Editing a nanobody against a Nocardia alpha/beta hydrolase

The starting nanobody lies across a helix of its target, an alpha/beta hydrolase from Nocardia. Every structure here is computed rather than measured, and each change in binding reflects how a model judges that mutant's interface.

Target: MLALAAATSYTGADDRPDFAAPIYPPTWHEYRVPADAPPLFLCFAAEDPGDGVLEGNLALHRAWRAADAPVELHAYERGGHGFAERAMGLPCDTWMDRYLDWVRMHGF

Starting nanobody: EVQLVESGGGLVQPGGSLRLSCAASGVTSSIIAMGWFRQAPGKGREFVATHYFHSSYSRTNYADSVKGRFTISRDNAGNSVYLQMNSLRAEDTAVYYCLFVAIYRGGYWYVVPYWGQGTQVTVSS

Co-folded model of the target and the binder:
Amino acid sequence: MLALAAATSYTGADDRPDFAAPIYPPTWHEYRVPADAPPLFLCFAAEDPGDGVLEGNLALHRAWRAADAPVELHAYERGGHGFAERAMGLPCDTWMDRYLDWVRMHGF
Amino acid sequence: EVQLVESGGGLVQPGGSLRLSCAASGVTSSIIAMGWFRQAPGKGREFVATHYFHSSYSRTNYADSVKGRFTISRDNAGNSVYLQMNSLRAEDTAVYYCLFVAIYRGGYWYVVPYWGQGTQVTVSS
């Protein structure tokens, strides 16, 4: 499924706003950002060894920005792949705080 | 459909206490964070407390204005979150909203926030 490439399509079917935060997604797909693309939150670690994680997230952010769609990016230096699942003792441990700040800013 | 229902609000005198509850239903994925936000008339929604937990990791944060007075907790057996509010002050008057953050896994991982409908807390003599 290429849902991210077309937009954050699966976040709720009917009346729920689409706020999505793909977590260190590995992607190399070409992005076609719709004019009404939903707000996007991205986070990853720059040292993530996953193929397509570093460059894919940067490209995804650029694509959203080019479409004037709301997007936030947190690129942490360290943490590796999967930092959201465990305590790293690193700045990336705060990613949920940054996400919740972003959610609050949008005023659900 | 995911629904969150807050309860436990009301009118209380300064220095008093209240315990808020929030129960989630219809959740089909893992909950990794719970929290409380509040909104006073004419203001934006303000962070109060959050509890992030996923796998073997957990972290609790409080707004500076409530540290030492408020305690967030959750039900180990269910999808409920609580806020114990002690030493209440007039500036704590607000509609309190609970927040649950679910994580979904399919081709890639992503998170979705769910908000409750709100419960009024009024601190007045």

Numbering is sequential along each chain, not by an antibody scheme. CDR1, CDR2 and the framework meet the target helix spanning D93 to R104, with CDR2 also reaching the loop around target E85. CDR3 pairs backbones with target A21 and I23. Each mutant is made from, and compared with, the best design so far, the incumbent.

In CDR3, Y108 rests on target L4, P22 and P25. What does Y108N do?

Prediction: The mutant is about as likely to bind. Asparagine only grazes target M1 and P26, so the ring's packing seems dispensable. The start remains the incumbent.

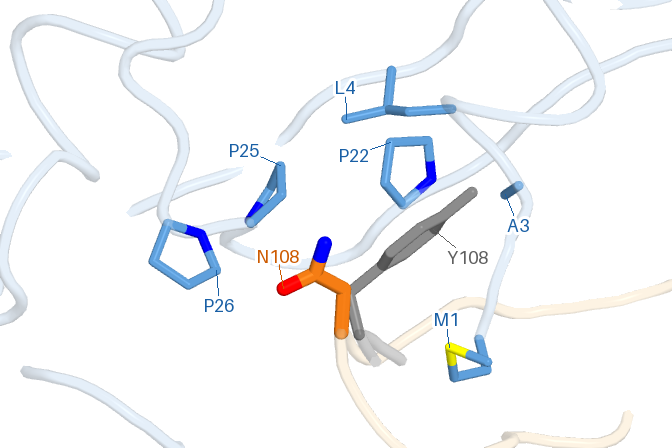
Y108N near target L4, P22 and P25, with the old side chain gray, the new one orange and the target's residues blue. These views use one predicted model apiece and draw its polar contacts as dashes; only those that persist from model to model count as bonds in the text.

In CDR2, Y52 packs on target W95 and M96 and hydrogen-bonds to W95 and the A84 backbone. How does Y52I fare?

Prediction: By the model it is more likely to bind, and becomes the incumbent. Isoleucine packs on target M96, D97 and L100, while binder S55 and Y57 gain hydrogen bonds. A compact hydrophobic side chain probably fits this helix face better.

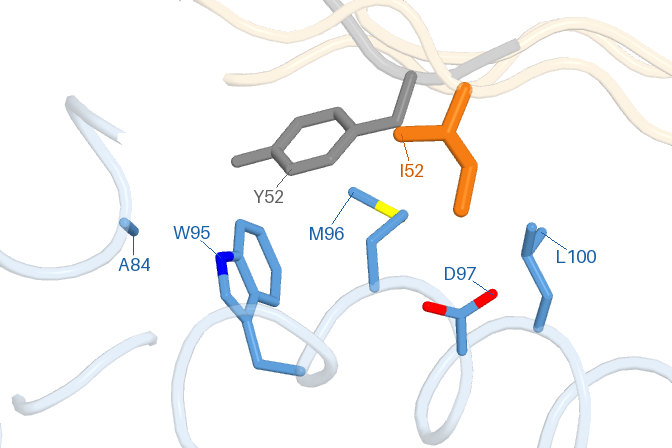
Y52I beside target W95, M96, D97 and L100.

CDR3's V101 sits against target M96 and Y99. What follows from V101N?

Prediction: Binding becomes far less likely, and the model finds no reliable pose. In this setting, a polar amide may be costly against a greasy patch. Valine stays.

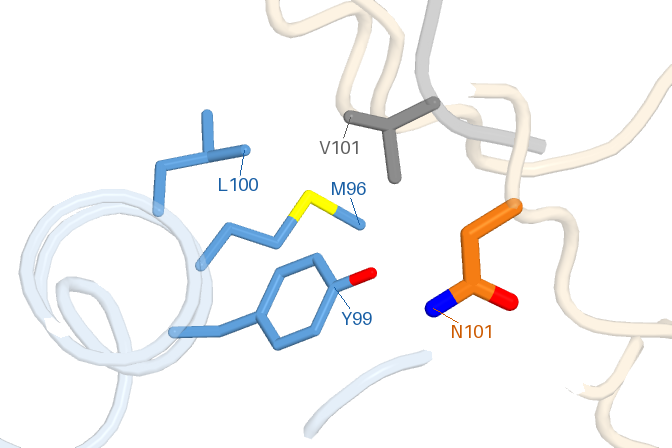
V101N near target M96, Y99 and L100.

In CDR1, I32 touches target W95 and M96, and A33 touches M96. CDR2's Y57 packs on target D93 and hydrogen-bonds to D97. What about I32Y, A33W and Y57L together?

Prediction: The mutant is far less likely to bind, cannot be placed with confidence, and is dropped. Crowding in CDR1 or the lost hydroxyl could be responsible.

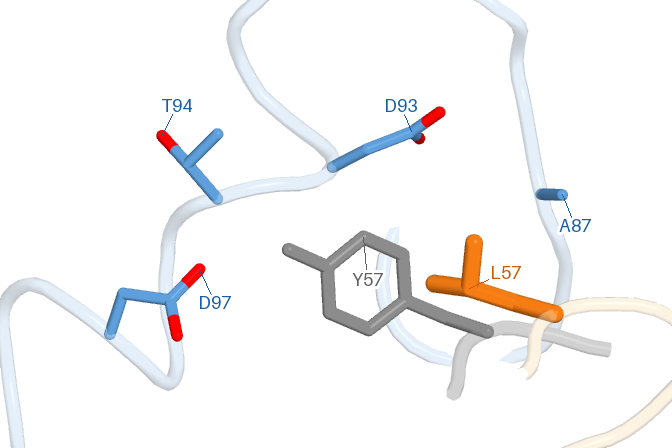
Y57L near target D93 and D97.

Y108 now lies along target L2 to L4 and nearby prolines. Further along CDR3, V111 pairs backbones with target A21 and packs on I23, W95 and Y99, which V112 brushes. How do Y108I, V111Y and V112L fare?

Prediction: Binding is far less likely, with no convincing pose, so the incumbent stands. Tyrosine may overfill the space at 111, though no edit is isolated.

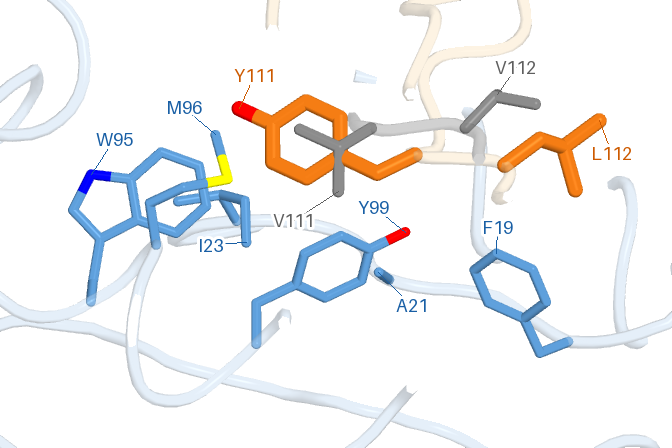
V111Y and V112L near target A21, I23, W95 and Y99.

CDR2's T50 packs on target L100. What does T50V change?

Prediction: The model finds it less likely to bind, and threonine stays. Valine still meets L100 and contacts appear elsewhere, so the contacts do not explain the loss.

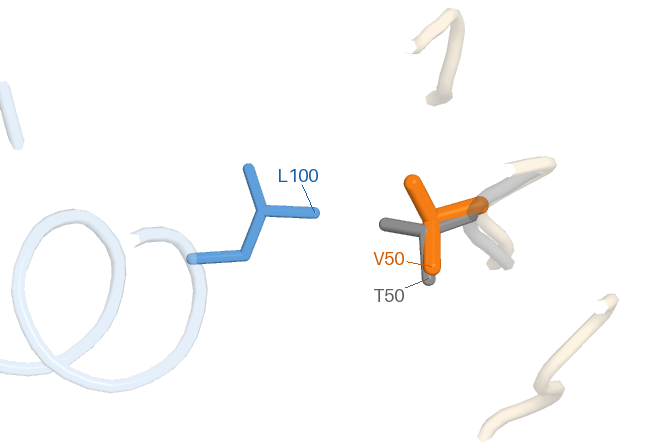
T50V beside target L100.

G107, in CDR3, only skims target L2. What happens with G107M?

Prediction: The likelihood of binding hardly moves, and glycine stays. Methionine finds no lasting partner, and binder Y108 loses its hydrogen bonds to the target A3 and L4 backbone, suggesting these matter little.

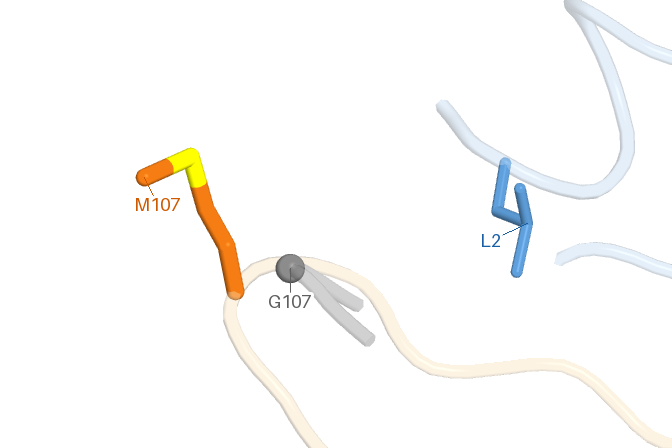
G107M near target L2.

I52 packs on the helix, CDR2's R59 forms a salt bridge with target D97, and V111 sits against target I23, W95 and Y99. What comes of I52Y, R59L and V111M?

Prediction: This mutant is far less likely to bind and is discarded, lacking a dependable pose. It undoes the earlier gain, removes a charge pair and lengthens 111; any could contribute.

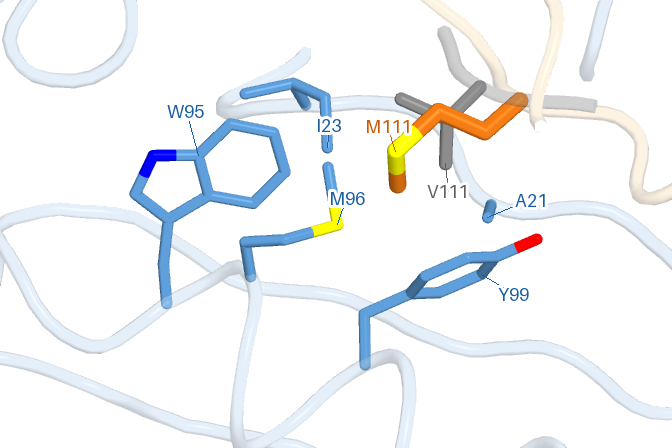
V111M near target I23, W95 and Y99.

What does R59F do alone, replacing the arginine paired with target D97?

Prediction: Binding is again far less likely, and the pose is uncertain. Phenylalanine cannot balance an aspartate's charge, which plausibly explains the drop. Arginine stays.

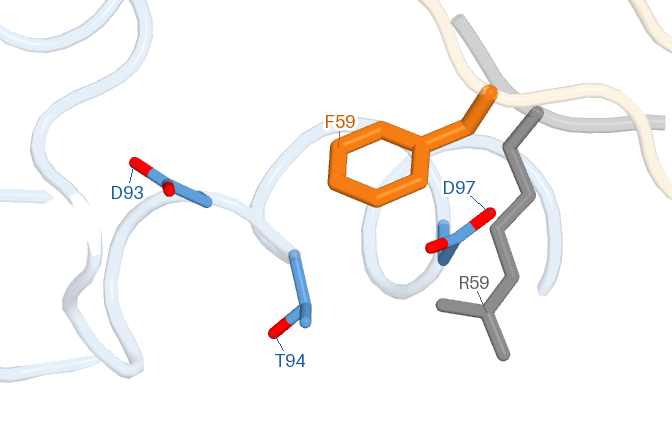
R59F near target D93 and D97.

Y108 packs on target L2, L4, P22, P25 and P26 and hydrogen-bonds to the A3 and L4 backbone. How does Y108G compare?

Prediction: It is about as likely to bind, leaving the incumbent in place. Glycine just brushes target M1, while binder G106 pairs backbones with target L2. This edge of the site seems adaptable.

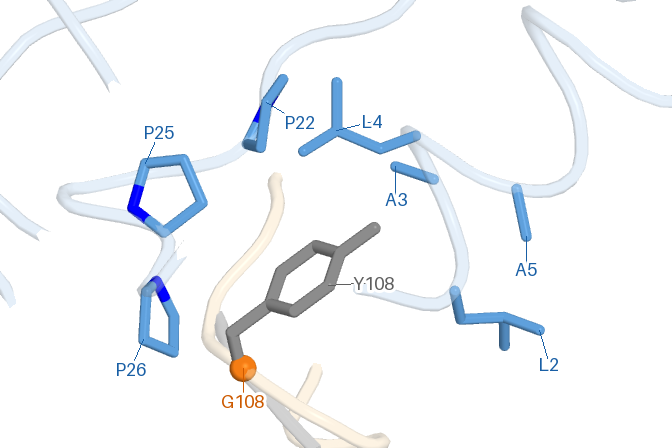
Y108G near target L2, L4, P22 and P25.

CDR2's S55 hydrogen-bonds to the target E85 backbone and touches R86. Y57 bonds to target D97, and V111 packs on I23, W95 and Y99. What do S55T, Y57F and V111T bring?

Prediction: By the model, a mutant less likely to bind, which is not kept. T55 scarcely reaches E85, F57 moves to target A87, and T111 keeps its packing and adds a hydrogen bond to Y99. The lost CDR2 hydrogen bonds may outweigh that addition.

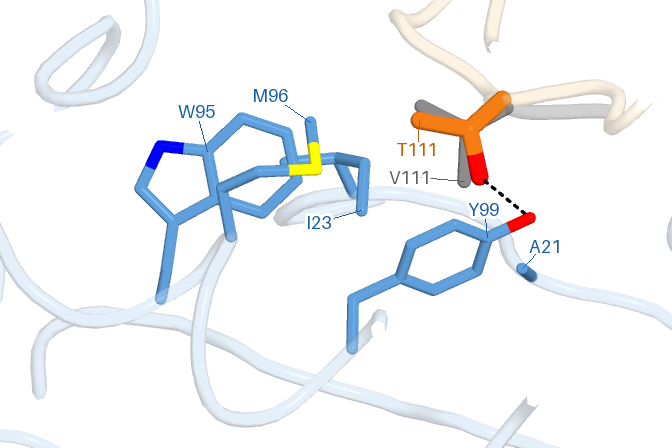
V111T beside target I23, W95 and Y99.

CDR2's H54 touches target A84 and E85, hydrogen-bonding to the A84 backbone. With Y57 on target D93 and D97, and V111 on I23, W95 and Y99, how do H54Q, Y57R and V111I fare?

Prediction: Binding is less likely, and the incumbent holds. Q54 shifts to target A87 and D93, R57 forms a salt bridge with D93, and I111 adds packing on A21. Perhaps these cannot replace the old bonds to A84 and D97.

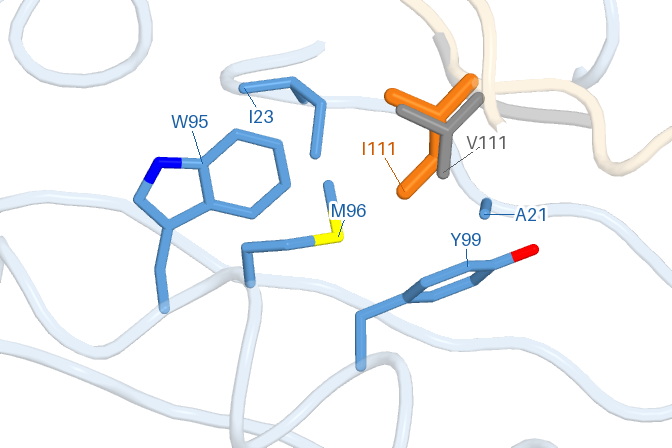
V111I beside target A21, I23, W95 and Y99.

What about V111M alone, at that same spot against target I23, W95 and Y99?

Prediction: The mutant is less likely to bind, so valine stays. Methionine keeps the backbone pairing and also reaches target F41 and M96, but binder H54 and Y108 lose some packing. The longer side chain may disturb the surrounding fit.

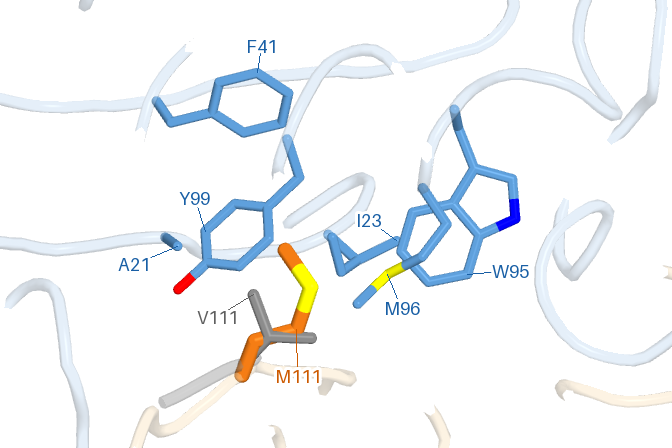
V111M among target I23, F41, W95, M96 and Y99.

S55 bonds to the target E85 backbone and leans on R86. What does S55G do?

Prediction: It is more likely to bind and becomes the incumbent. Glycine bonds to E85 through its own backbone, and binder H54 gains hydrogen bonds to the target R86 and D93 backbone. Glycine's flexibility may let CDR2 settle closer.

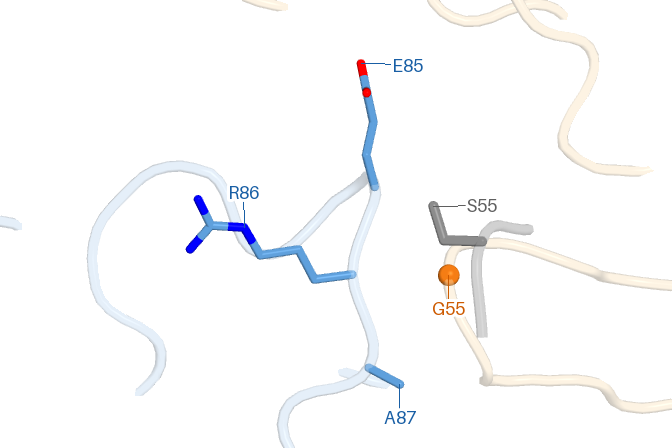
S55G beside target E85, R86 and A87.

H54 now bonds to the backbone of target A84, R86 and D93. In CDR3, I103 packs on target E85 and W95, while W109 pairs backbones with I23 and packs on Y24 and E85. What follows from H54N, I103L and W109Y?

Prediction: Binding is about as likely, and none is kept. N54 retains only the A84 bond, L103 makes faint contact, and Y109 keeps the pairing and adds a hydrogen bond to E85. Gains and losses may cancel.

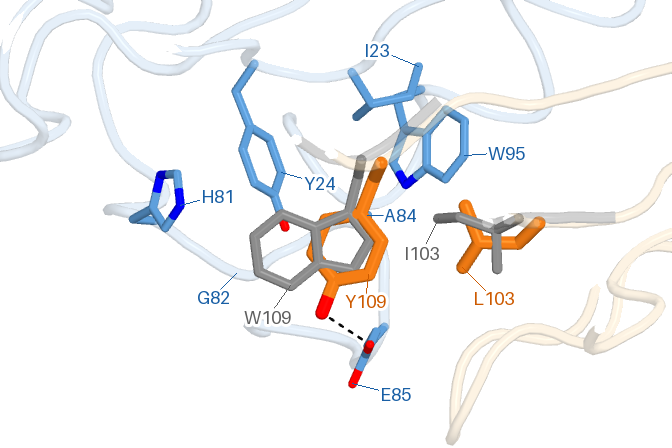
W109Y and I103L near target I23, Y24, A84 and E85.

H54 and I103 have those same partners, and V101 rests on target M96 and Y99. How do H54N, V101N and I103L fare?

Prediction: The model finds this mutant more likely to bind, and it takes over. N54 bonds to the target A84 backbone, L103 packs on A84, and N101 both packs on and hydrogen-bonds to Y99. V101N alone fared badly earlier, so its changed surroundings may now let the amide find a partner. No single edit can take the credit.

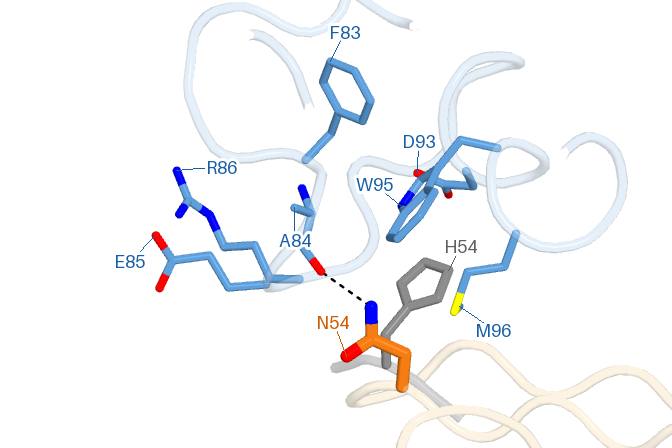
H54N near target A84, E85, R86 and D93.

This is the best design overall. It carries Y52I, H54N, S55G, V101N and I103L, has a confidently modelled interface, and is predicted to be far more likely to bind than the start.

Final nanobody: EVQLVESGGGLVQPGGSLRLSCAASGVTSSIIAMGWFRQAPGKGREFVATHIFNGSYSRTNYADSVKGRFTISRDNAGNSVYLQMNSLRAEDTAVYYCLFNALYRGGYWYVVPYWGQGTQVTVSS

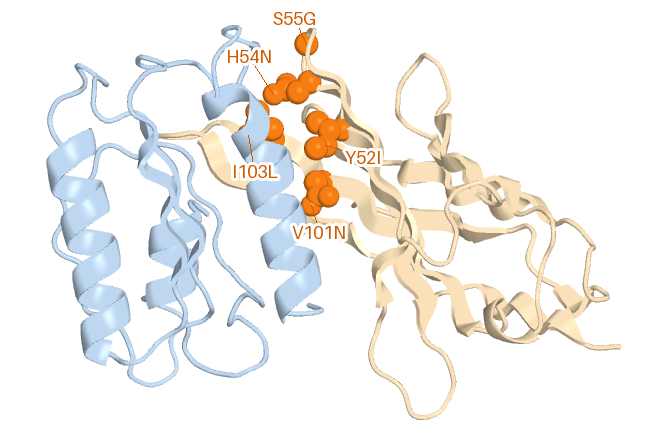
The final complex, with the target pale blue, the binder pale orange and side chains that differ from the start as orange spheres.

Against the target's helix, the predictions favor compact hydrophobic packing from binder I32 and I52 around M96, with threonine rather than valine at 50. Near target D97 they favor keeping Y57 and R59, although the arginine's salt bridge is not among the final contacts. Beside the target's E85 loop, they favor glycine at 55.

CDR3 holds the target's A21 and I23 backbone through V111 and W109, and no mutant replacing that valine does as well. Asparagine at 101 is favored only in company, here with N54, G55 and L103. Binder positions 107 and 108 appear forgiving. The predictions argue against a longer side chain at 111, a hydrophobic one at 59, and assuming that more contacts make a better design.